Biochemist: Let's start with the surface the binder covers. The target is a Cupin domain protein from Leptotrichia wadei, and the binder is a nanobody that lies across its β-strands. Residue numbers simply run along each chain as shown.

Target sequence: MKKIAKHNHENEEIIFTVLKGKMEIFLNETEKHILVPRDILYFDGVNFINGFALEDSEVSVTLIKNKRIKKGCIL

Starting binder sequence: QVQLQESGGGLVQPGGSLRLSCAASGSIGSIEYMGWYRQAPGKQREPVAISASDGSTDYAEPVKGRFTISRDNAQNKVYLQMNSLKPEDTAVYYCWLLPRGARPSSWGQGTQVTVSS

The two are predicted to dock like this:
């Protein structure tokens, strides 16, 4: 099972999307989201994110800084 | 929840143009961001264009000067004008809208753009 270690992206905004599978995502360890394909989670980068793949999953992350796209990361 | 439907894709020769449309339905509030992503076969979905609520826009480097994002807030539509198309632009194009405070949101089905050399 793949997991996302706790981290944040200060001064950025995050578009987190599930392409395949199912993800359990926590914001600040307390705000829980269960995400499936086609779901998009948008949040301020001051929030810490961590999570777990509940099945074999693929995700895409896009960072926005000063209303401009940064290149996304794959987790 | 927002439901999205992309349209306007097709087959076009290099140097040609296409205009993509995205119709949004469902519970739509004030839009914080809107934009387009694309995904070529075997590649990761990547951002193409973004428009912020203050009217500012940004584009991925490969499409700058060729693509233009626009919106019609009255009809809840987003457009992507694609000019000077290249084979490298071949992909499924997805629109997205991020209403202020909304979570989660959804992707549409996408629309195929094929640029044949």
């Amino acid at each position: 099972m793949k997991k996302i270690a706790k981290h944040n992206h200060e001064n950025e905004e995050i578009i987190f999307t599930v392409l395949k599978g199912k993800m359990e995502i926590f914001l600040n360890e307390t705000e829980k989201h269960i995400l499936v394909p086609r779901d998009i989670l948008y949040f301020d980068g001051v929030n810490f994110i961590n999570g777990f793949a509940l099945e074999d999953s693929e995700v895409s992350v896009t960072l926005i800084k000063n209303k401009r796209i940064k290149k996304g990361c794959i987790l | 929840q927002v439901q999205l439907q992309e349209s306007g894709g097709g087959l076009v020769q290099p140097g040609g143009s296409l205009r993509l449309s995205c119709a949004a339905s469902g519970s739509i509030g004030s839009i914080e961001y809107m934009g387009w992503y694309r995904q070529a076969p075997g590649k990761q979905r990547e951002p193409v264009a973004i428009s912020a609520s203050d009217g500012s826009t940004d584009y991925a480097e490969p499409v700058k000067g060729r693509f233009t994002i626009s919106r019609d807030n009255a009809q809840n539509k987003v457009y992507l004008q694609m000019n000077s198309l290249k084979p490298e632009d071949t992909a499924v194009y997805y629109c997205w809208l991020l209403p202020r405070g909304a979570r989660p949101s959804s992707w549409g089905q996408g629309t195929q753009v094929t640029v044949s050399s």

What does that surface look like?

Structural biologist: It is mostly strand, with a greasy, partly aromatic middle: target Ile15, Leu27, Leu41, Tyr42, Phe43 and Ile64. Charges surround it. Glu13 and Glu31 are acidic, while Arg38, Lys67 and Arg68 are basic. The binder's CDR1 sits near Glu13 and Tyr42, CDR2 near Lys67 and Arg68, and CDR3 along the strand around Ile40. The structures are computed, not measured, and so is each effect on binding: it is a call based on how a structure prediction model scored the interface.

Biochemist: The first candidate carries Tyr33Glu in CDR1 and Ser53Trp in CDR2. Is binding lost with these edits?

Structural biologist: Yes, predicted binding declines, and the incumbent stays. Tyr33 hydrogen-bonds to target Glu13 and packs against Glu13, Tyr42, Ile64 and Lys67. Ser53 has no lasting contact. The candidate's own placement is too uncertain to read new contacts from. A likely problem is that Glu33 sets an acid near the acidic Glu13, though Trp53 may contribute.

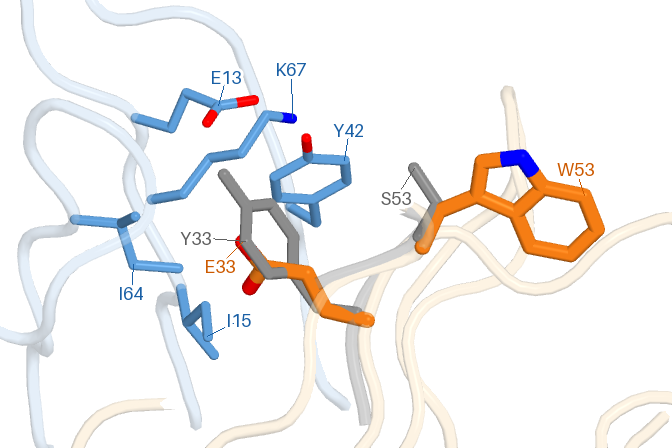
Tyr33Glu and Ser53Trp laid onto the earlier design's pose, with the old side chains gray, the new ones orange and target Glu13, Ile15, Tyr42, Ile64 and Lys67 blue. Dashes in these pictures mark polar contacts in a single prediction; the text follows the consensus of the predictions, so the two can differ.

Biochemist: Next come Asp58Asn in CDR2 and Ser106Thr in CDR3. Would this candidate bind the target less well than the incumbent?

Structural biologist: Yes, less well, by prediction, so the incumbent stays. Asp58 forms a salt bridge with target Arg68, and its side chain also hydrogen-bonds to the backbone of Ile69. Ser106 only brushes Arg38, Asp39 and Ile40. Again the new pose isn't reliable. Asparagine has no charge to offer Arg68, which may explain the drop, but the two edits can't be separated.

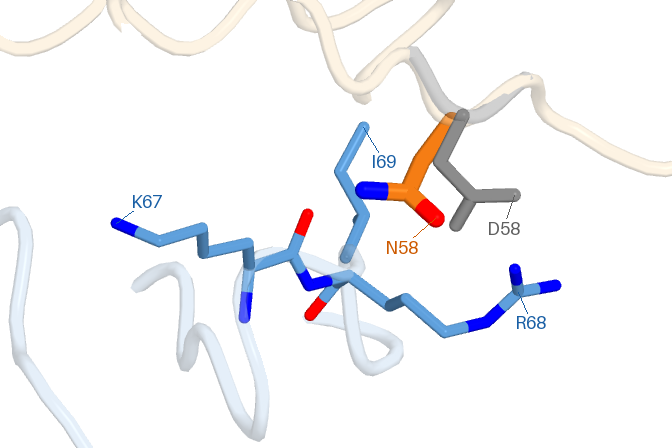
Asp58Asn laid onto the earlier design's pose, with target Lys67, Arg68 and Ile69.

Biochemist: Now two CDR3 edits, Leu98Thr and Pro104Ile. How does this candidate bind compared with the incumbent?

Structural biologist: It is predicted to bind more tightly, and it becomes the new incumbent. Thr98 keeps the contact with target Tyr42 but gives up Leu98's contact with Ile15. Pro104 made only glancing contact, whereas Ile104 packs against His33 and Leu41. Neighboring Arg103 now reaches Leu27 and His33, and its backbone pairs with that of Tyr42. The extra greasy surface of Ile104 probably helps, although the share owed to each edit is unknown.

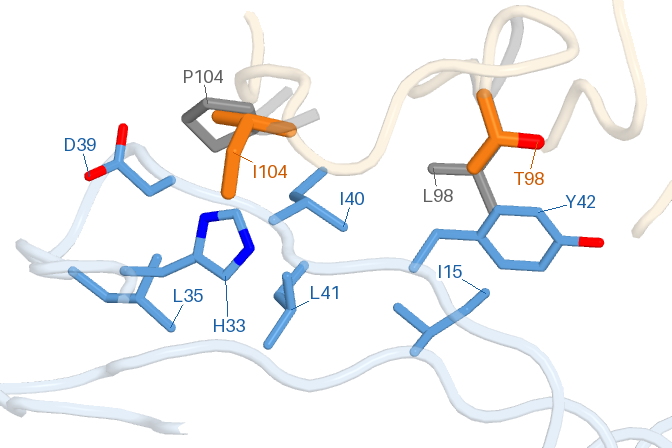
Leu98Thr and Pro104Ile, with target Ile15, His33, Leu35, Asp39, Ile40, Leu41 and Tyr42.

Biochemist: On that background, suppose we swap in Tyr33Phe in CDR1 and Arg103Thr in CDR3. Does the binder hold onto the target any differently?

Structural biologist: Yes, it loses hold by a wide margin in the prediction. The incumbent stays. Phe33 keeps all of Tyr33's packing but not the hydrogen bond to target Glu13. Thr103 keeps the backbone pairing with Tyr42 but loses the salt bridge with Glu31 and the packing on Leu27 and His33. The missing positive charge opposite Glu31 is a plausible cause, with the lost hydroxyl at position 33 perhaps adding to it.

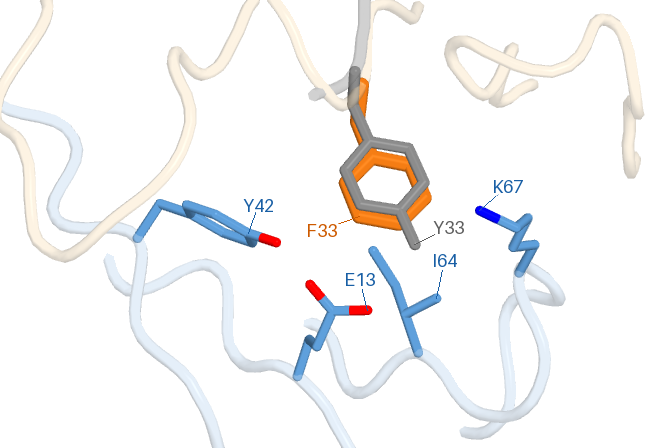
Tyr33Phe, with target Glu13, Tyr42, Ile64 and Lys67.

Biochemist: Tyr33Phe appears again, this time with Ile104Tyr in CDR3. Which direction does binding move?

Structural biologist: Downward, according to the prediction, and the incumbent is unchanged. Phe33 again packs as Tyr33 did, without the hydrogen bond to target Glu13. Tyr104 actually gains contacts: a hydrogen bond to His33 and packing on Leu35, alongside His33 and Leu41. So the contact list offers no fault at 104, and the lost polar bond at 33 is the more visible suspect.

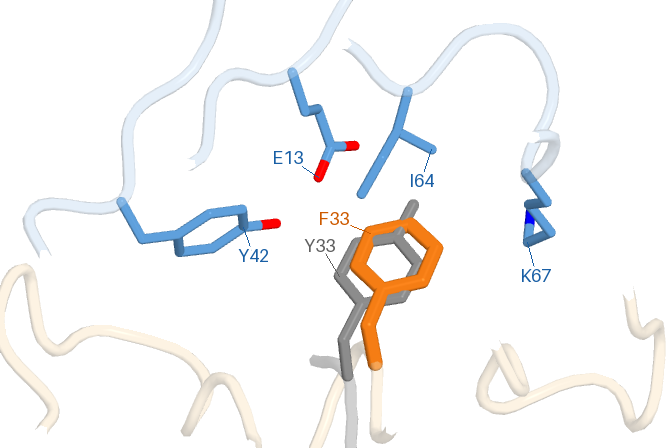
Tyr33Phe, with target Glu13, Tyr42, Ile64 and Lys67.

Biochemist: The next candidate has Asp58Tyr in CDR2 and Thr98Val in CDR3. Is binding lost?

Structural biologist: Yes, predicted binding falls sharply, and the incumbent stays. Asp58 touches target Arg68 and bonds to the backbone of Ile69. Tyr58 leans on Lys67 and Ile69 instead, and the binder's Ala52 and Asp54 both lose their contact with Lys67. Val98 still meets Tyr42, as Thr98 did. Swapping an acid for a bulky neutral ring beside two basic residues looks like a poor trade, though Val98 can't be cleared.

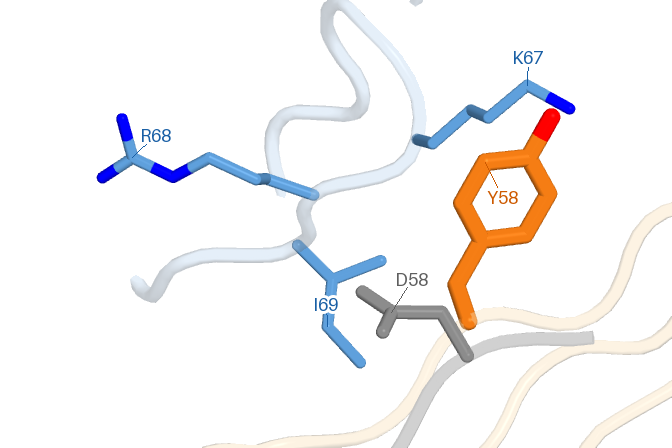
Asp58Tyr, with target Lys67, Arg68 and Ile69.

Biochemist: Here is a single edit in CDR2, Asp54Trp. Would it bind the target less well than the incumbent?

Structural biologist: Yes, far less well, by prediction. The incumbent stays, and with only one edit the loss belongs to it. Asp54 rests against target Lys67. With Trp54 no trustworthy placement emerges, so its contacts are unknown. Tryptophan is much larger and lacks the negative charge that suits a lysine, and either could be responsible.

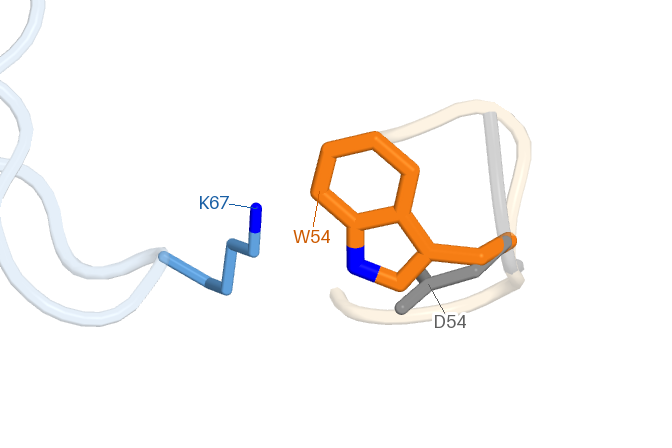
Asp54Trp, with target Lys67.

Biochemist: Then Ala52Val in CDR2 with Ser105Lys in CDR3. How does that candidate compare with the incumbent?

Structural biologist: It is predicted to bind much more weakly, so the incumbent stays. Ala52 is a small contact on target Lys67. Ser105 pairs backbone to backbone with Ile40, in the middle of the CDR3 contact. The candidate's pose is unreliable. A long, charged lysine may be hard to fit where a small serine sat, but Val52 also adds bulk, and nothing separates the two.

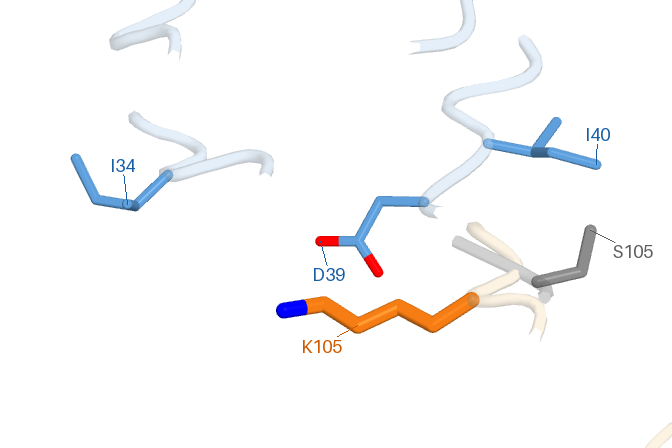
Ser105Lys, with target Ile34, Asp39 and Ile40.

Biochemist: Two more CDR3 edits, Trp96Met and Ser106Leu. If we swap them in, does the binder hold on any differently?

Structural biologist: Yes, it loses some hold in the prediction, and the incumbent stays. Met96 still covers target Ile15 and adds Ile40, while Leu106 settles on Arg38. Salt bridges even appear from the binder's Glu32 to Lys67 and from Asp58 to Arg68. Against that, Asp54 leaves Lys67 and Ile104 leaves His33. The contacts don't really explain the decline; losing tryptophan's broad aromatic surface is one possibility.

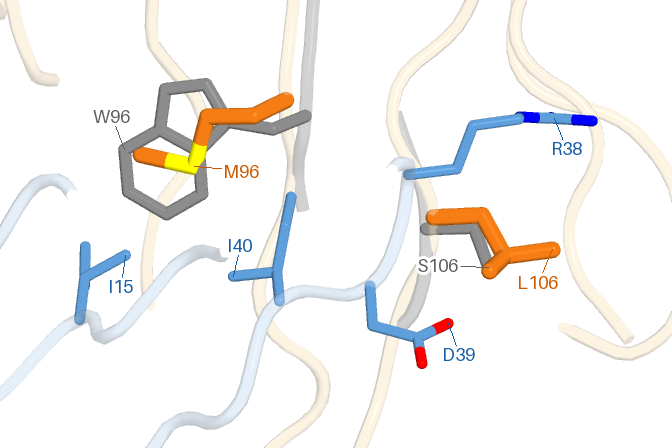
Trp96Met and Ser106Leu, with target Ile15, Arg38, Asp39 and Ile40.

Biochemist: Asp58Asn returns, now with Ser56Gln, both in CDR2. Which direction does binding move?

Structural biologist: Downward in the prediction, leaving the incumbent in place. This time the pose can be read. Asn58 still lies against target Arg68 but no longer bonds to the backbone of Ile69. Gln56 just grazes Asn66 and Lys67, little more than Ser56 did with Lys67. The likely cost is the lost charge and hydrogen bond at 58, with some doubt because Gln56 came along.

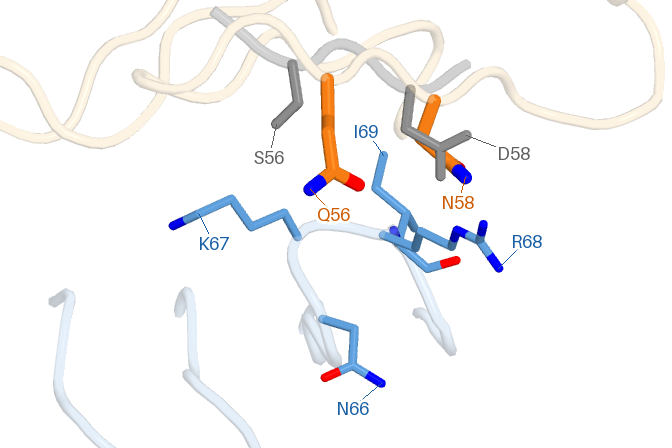
Ser56Gln and Asp58Asn, with target Asn66, Lys67, Arg68 and Ile69.

Biochemist: Now Glu32Asp in CDR1 with Ala102Ser in CDR3. Is binding lost with this pair?

Structural biologist: No, it's gained, by prediction, and this candidate becomes the incumbent. Glu32 sat uncomfortably near target Glu13, acid against acid. Asp32 hydrogen-bonds to Tyr42 and packs against it. Ser102 touches Tyr42 as lightly as Ala102 did, and Ile104 loses its contact with His33. The new polar bond to Tyr42 may account for the gain, but Ser102 could have a part in it.

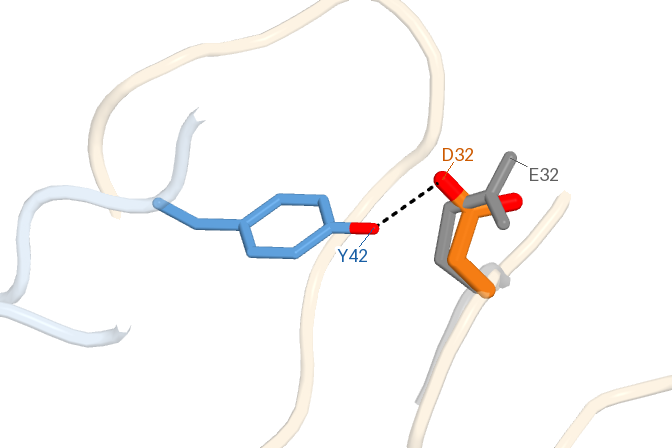
Glu32Asp, with target Tyr42.

Biochemist: With that as the background, the next candidate has Trp96Tyr and Ile104Leu, both in CDR3. Would it bind less well than the incumbent?

Structural biologist: Yes, much less well, the prediction says. The incumbent stays. Trp96 packs on target Ile15 and Ile104 on Leu41. No dependable pose comes back for the pair, so what replaces those contacts is unknown. Tyrosine is smaller than tryptophan, which may leave Ile15 less well covered; leucine for isoleucine is a subtler change, but it isn't tested alone.

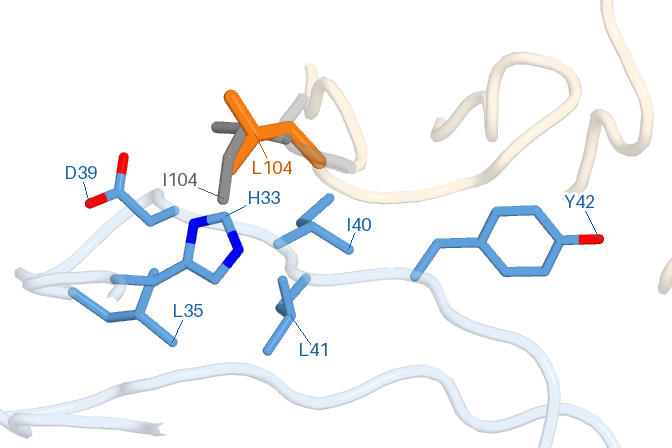
Ile104Leu laid onto the earlier design's pose, with target His33, Leu35, Asp39, Ile40, Leu41 and Tyr42.

Biochemist: Asp32Tyr in CDR1 comes with Ser105Arg in CDR3. How does this candidate bind compared with the incumbent?

Structural biologist: Far more weakly, as modelled, so the incumbent remains. Asp32 gives the hydrogen bond and packing on target Tyr42, and Ser105 the backbone pairing with Ile40. The new pose is not reliable. Arginine, like the lysine tried earlier at 105, is long and charged, so size or charge may be the trouble there. Tyr32 is an equally open suspect.

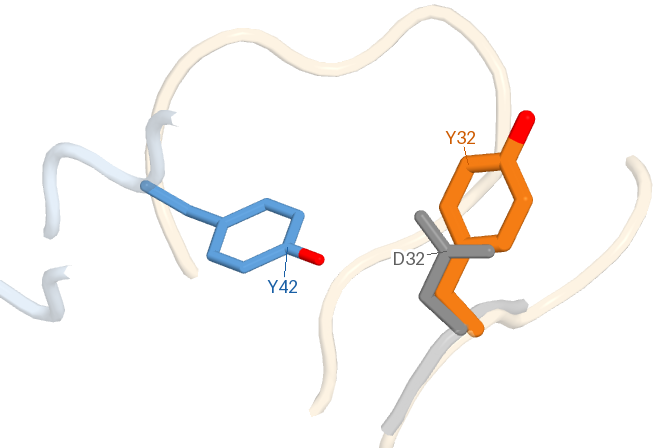
Asp32Tyr laid onto the earlier design's pose, with target Tyr42.

Biochemist: What about Ser56Glu in CDR2 with Arg103Tyr in CDR3? If we swap them in, does the binder hold on differently?

Structural biologist: Yes, it is predicted to lose hold badly, and the incumbent stays. Glu56 does well on paper, with a salt bridge to target Arg68 and packing on Lys67. Arg103, however, had a salt bridge with Glu31, a backbone pairing with Tyr42, and packing on Leu27, Glu31, His33 and Phe43. Tyr103 keeps none of it. Losing that positive charge probably outweighs what Glu56 gains.

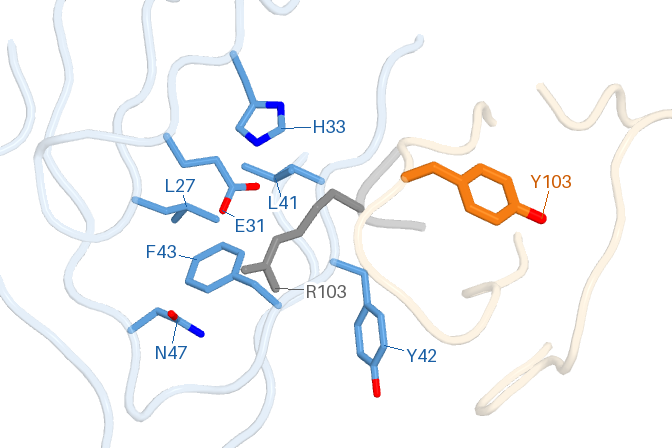
Arg103Tyr, with target Leu27, Glu31, His33, Leu41, Tyr42, Phe43 and Asn47.

Biochemist: A gentler-looking pair: Ile50Leu in CDR2 and Ser106Asp in CDR3. Which direction does binding move?

Structural biologist: Downward, in the prediction, and the incumbent holds its place. Leu50 touches the same target residues as Ile50: Ile64, Arg68 and Ile69. Asp106 brings a negative charge close to target Asp39, where Ser106 was neutral. That repulsion is the likelier reason, though a subtle misfit of Leu50 can't be excluded.

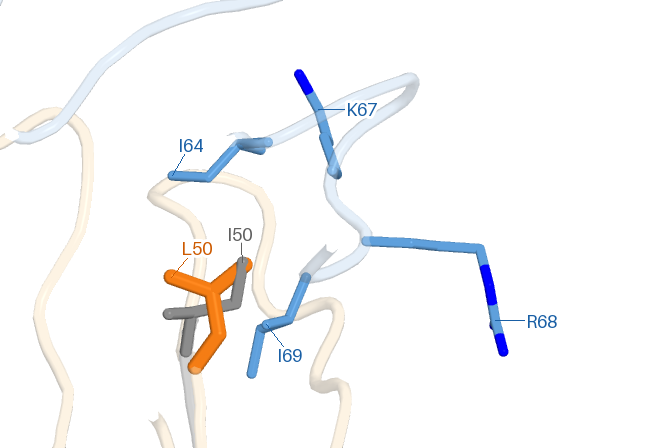
Ile50Leu, with target Ile64, Lys67, Arg68 and Ile69.

Biochemist: Another single edit, Pro99Phe in CDR3. Is binding lost?

Structural biologist: No, it's gained, by prediction, and the candidate becomes the incumbent. The credit is the edit's alone. Pro99 made no lasting contact, and Phe99 only skims target Tyr42. The changes are nearby: Thr98 now reaches Ile15, and Trp107 hydrogen-bonds to Thr17 and packs on Leu19, while Ile104 loses Leu41. The benefit may be indirect, through the loop, but the contacts don't settle it.

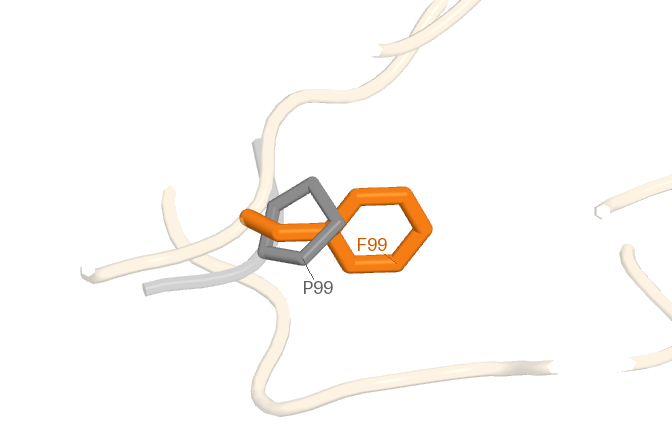
Pro99Phe, with no target residue close enough to be drawn.

Biochemist: And Arg103Leu with Ile104Lys, again in CDR3? Would this candidate bind less well than the incumbent?

Structural biologist: Yes, far less well, by prediction, so the incumbent stays. Leu103 keeps the backbone pairing with target Tyr42 and the packing on Phe43, but loses the salt bridge with Glu31 and the contacts with Leu27, His33 and Leu41. Lys104 gains a side-chain bond to the backbone of Ile34. The uncharged leucine leaves Glu31 unpaired, a probable cause, though Lys104 may also hurt.

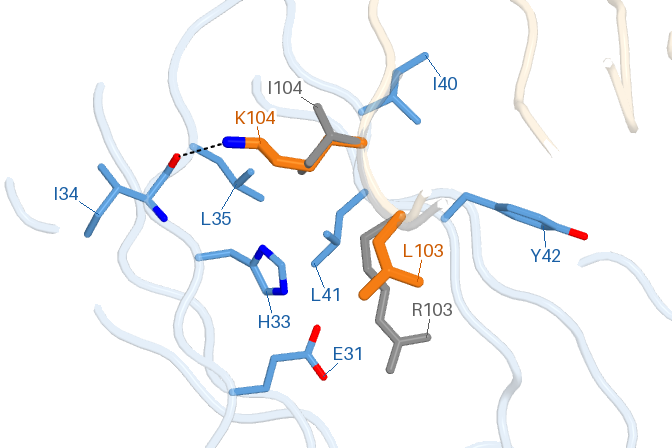
Arg103Leu and Ile104Lys, with target Glu31, His33, Ile34, Leu35, Ile40, Leu41 and Tyr42.

Biochemist: So which design stands as the overall best?

Structural biologist: The one with Pro99Phe, which also carries Leu98Thr, Pro104Ile, Glu32Asp and Ala102Ser. It is predicted to bind far better than the starting design.

Final binder sequence: QVQLQESGGGLVQPGGSLRLSCAASGSIGSIDYMGWYRQAPGKQREPVAISASDGSTDYAEPVKGRFTISRDNAQNKVYLQMNSLKPEDTAVYYCWLTFRGSRISSWGQGTQVTVSS

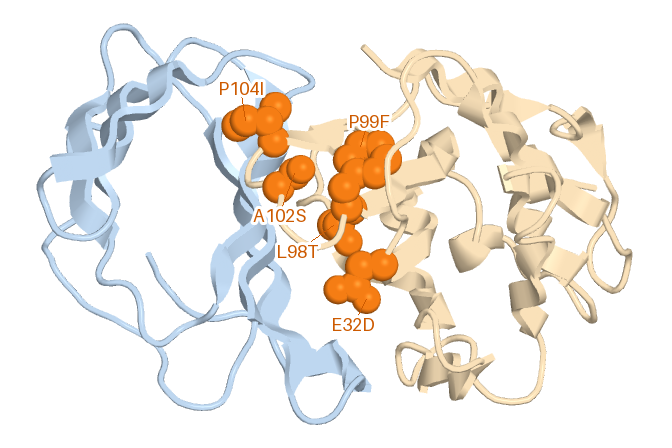
The whole final complex, with the target pale blue, the binder pale orange and the side chains that differ from the start shown as orange spheres.

Biochemist: What does this target want from a binder?

Structural biologist: The predictions favor matching its charges around a well-packed middle. At 103, keep arginine for target Glu31: threonine, tyrosine and leucine all come with large predicted losses, each beside another edit. At 33, keep tyrosine, which packs and also bonds to Glu13; phenylalanine and glutamate both accompany declines.

Facing Lys67 and Arg68, favor acids at 54 and 58. Asp54Trp is harmful by itself in the prediction, and asparagine or tyrosine at 58 never comes out ahead. An added acid at 56 does not rescue a design that lacks Arg103.

At 32, a short acid that can bond to Tyr42 looks better than glutamate, with Ala102Ser sharing the credit. At 96, keep the broad tryptophan over Ile15. At 104, isoleucine arrives with a gain, while tyrosine, leucine and lysine arrive with losses, all in pairs. At 99, phenylalanine helps on its own, for reasons the contacts leave unclear.

Finally, keep serine at 105 and 106. Long basic side chains at 105 accompany large losses, and threonine, leucine and aspartate at 106 all sit in weaker candidates; an acid there also faces Asp39. These remain predictions, and whether any of these designs really binds is unknown.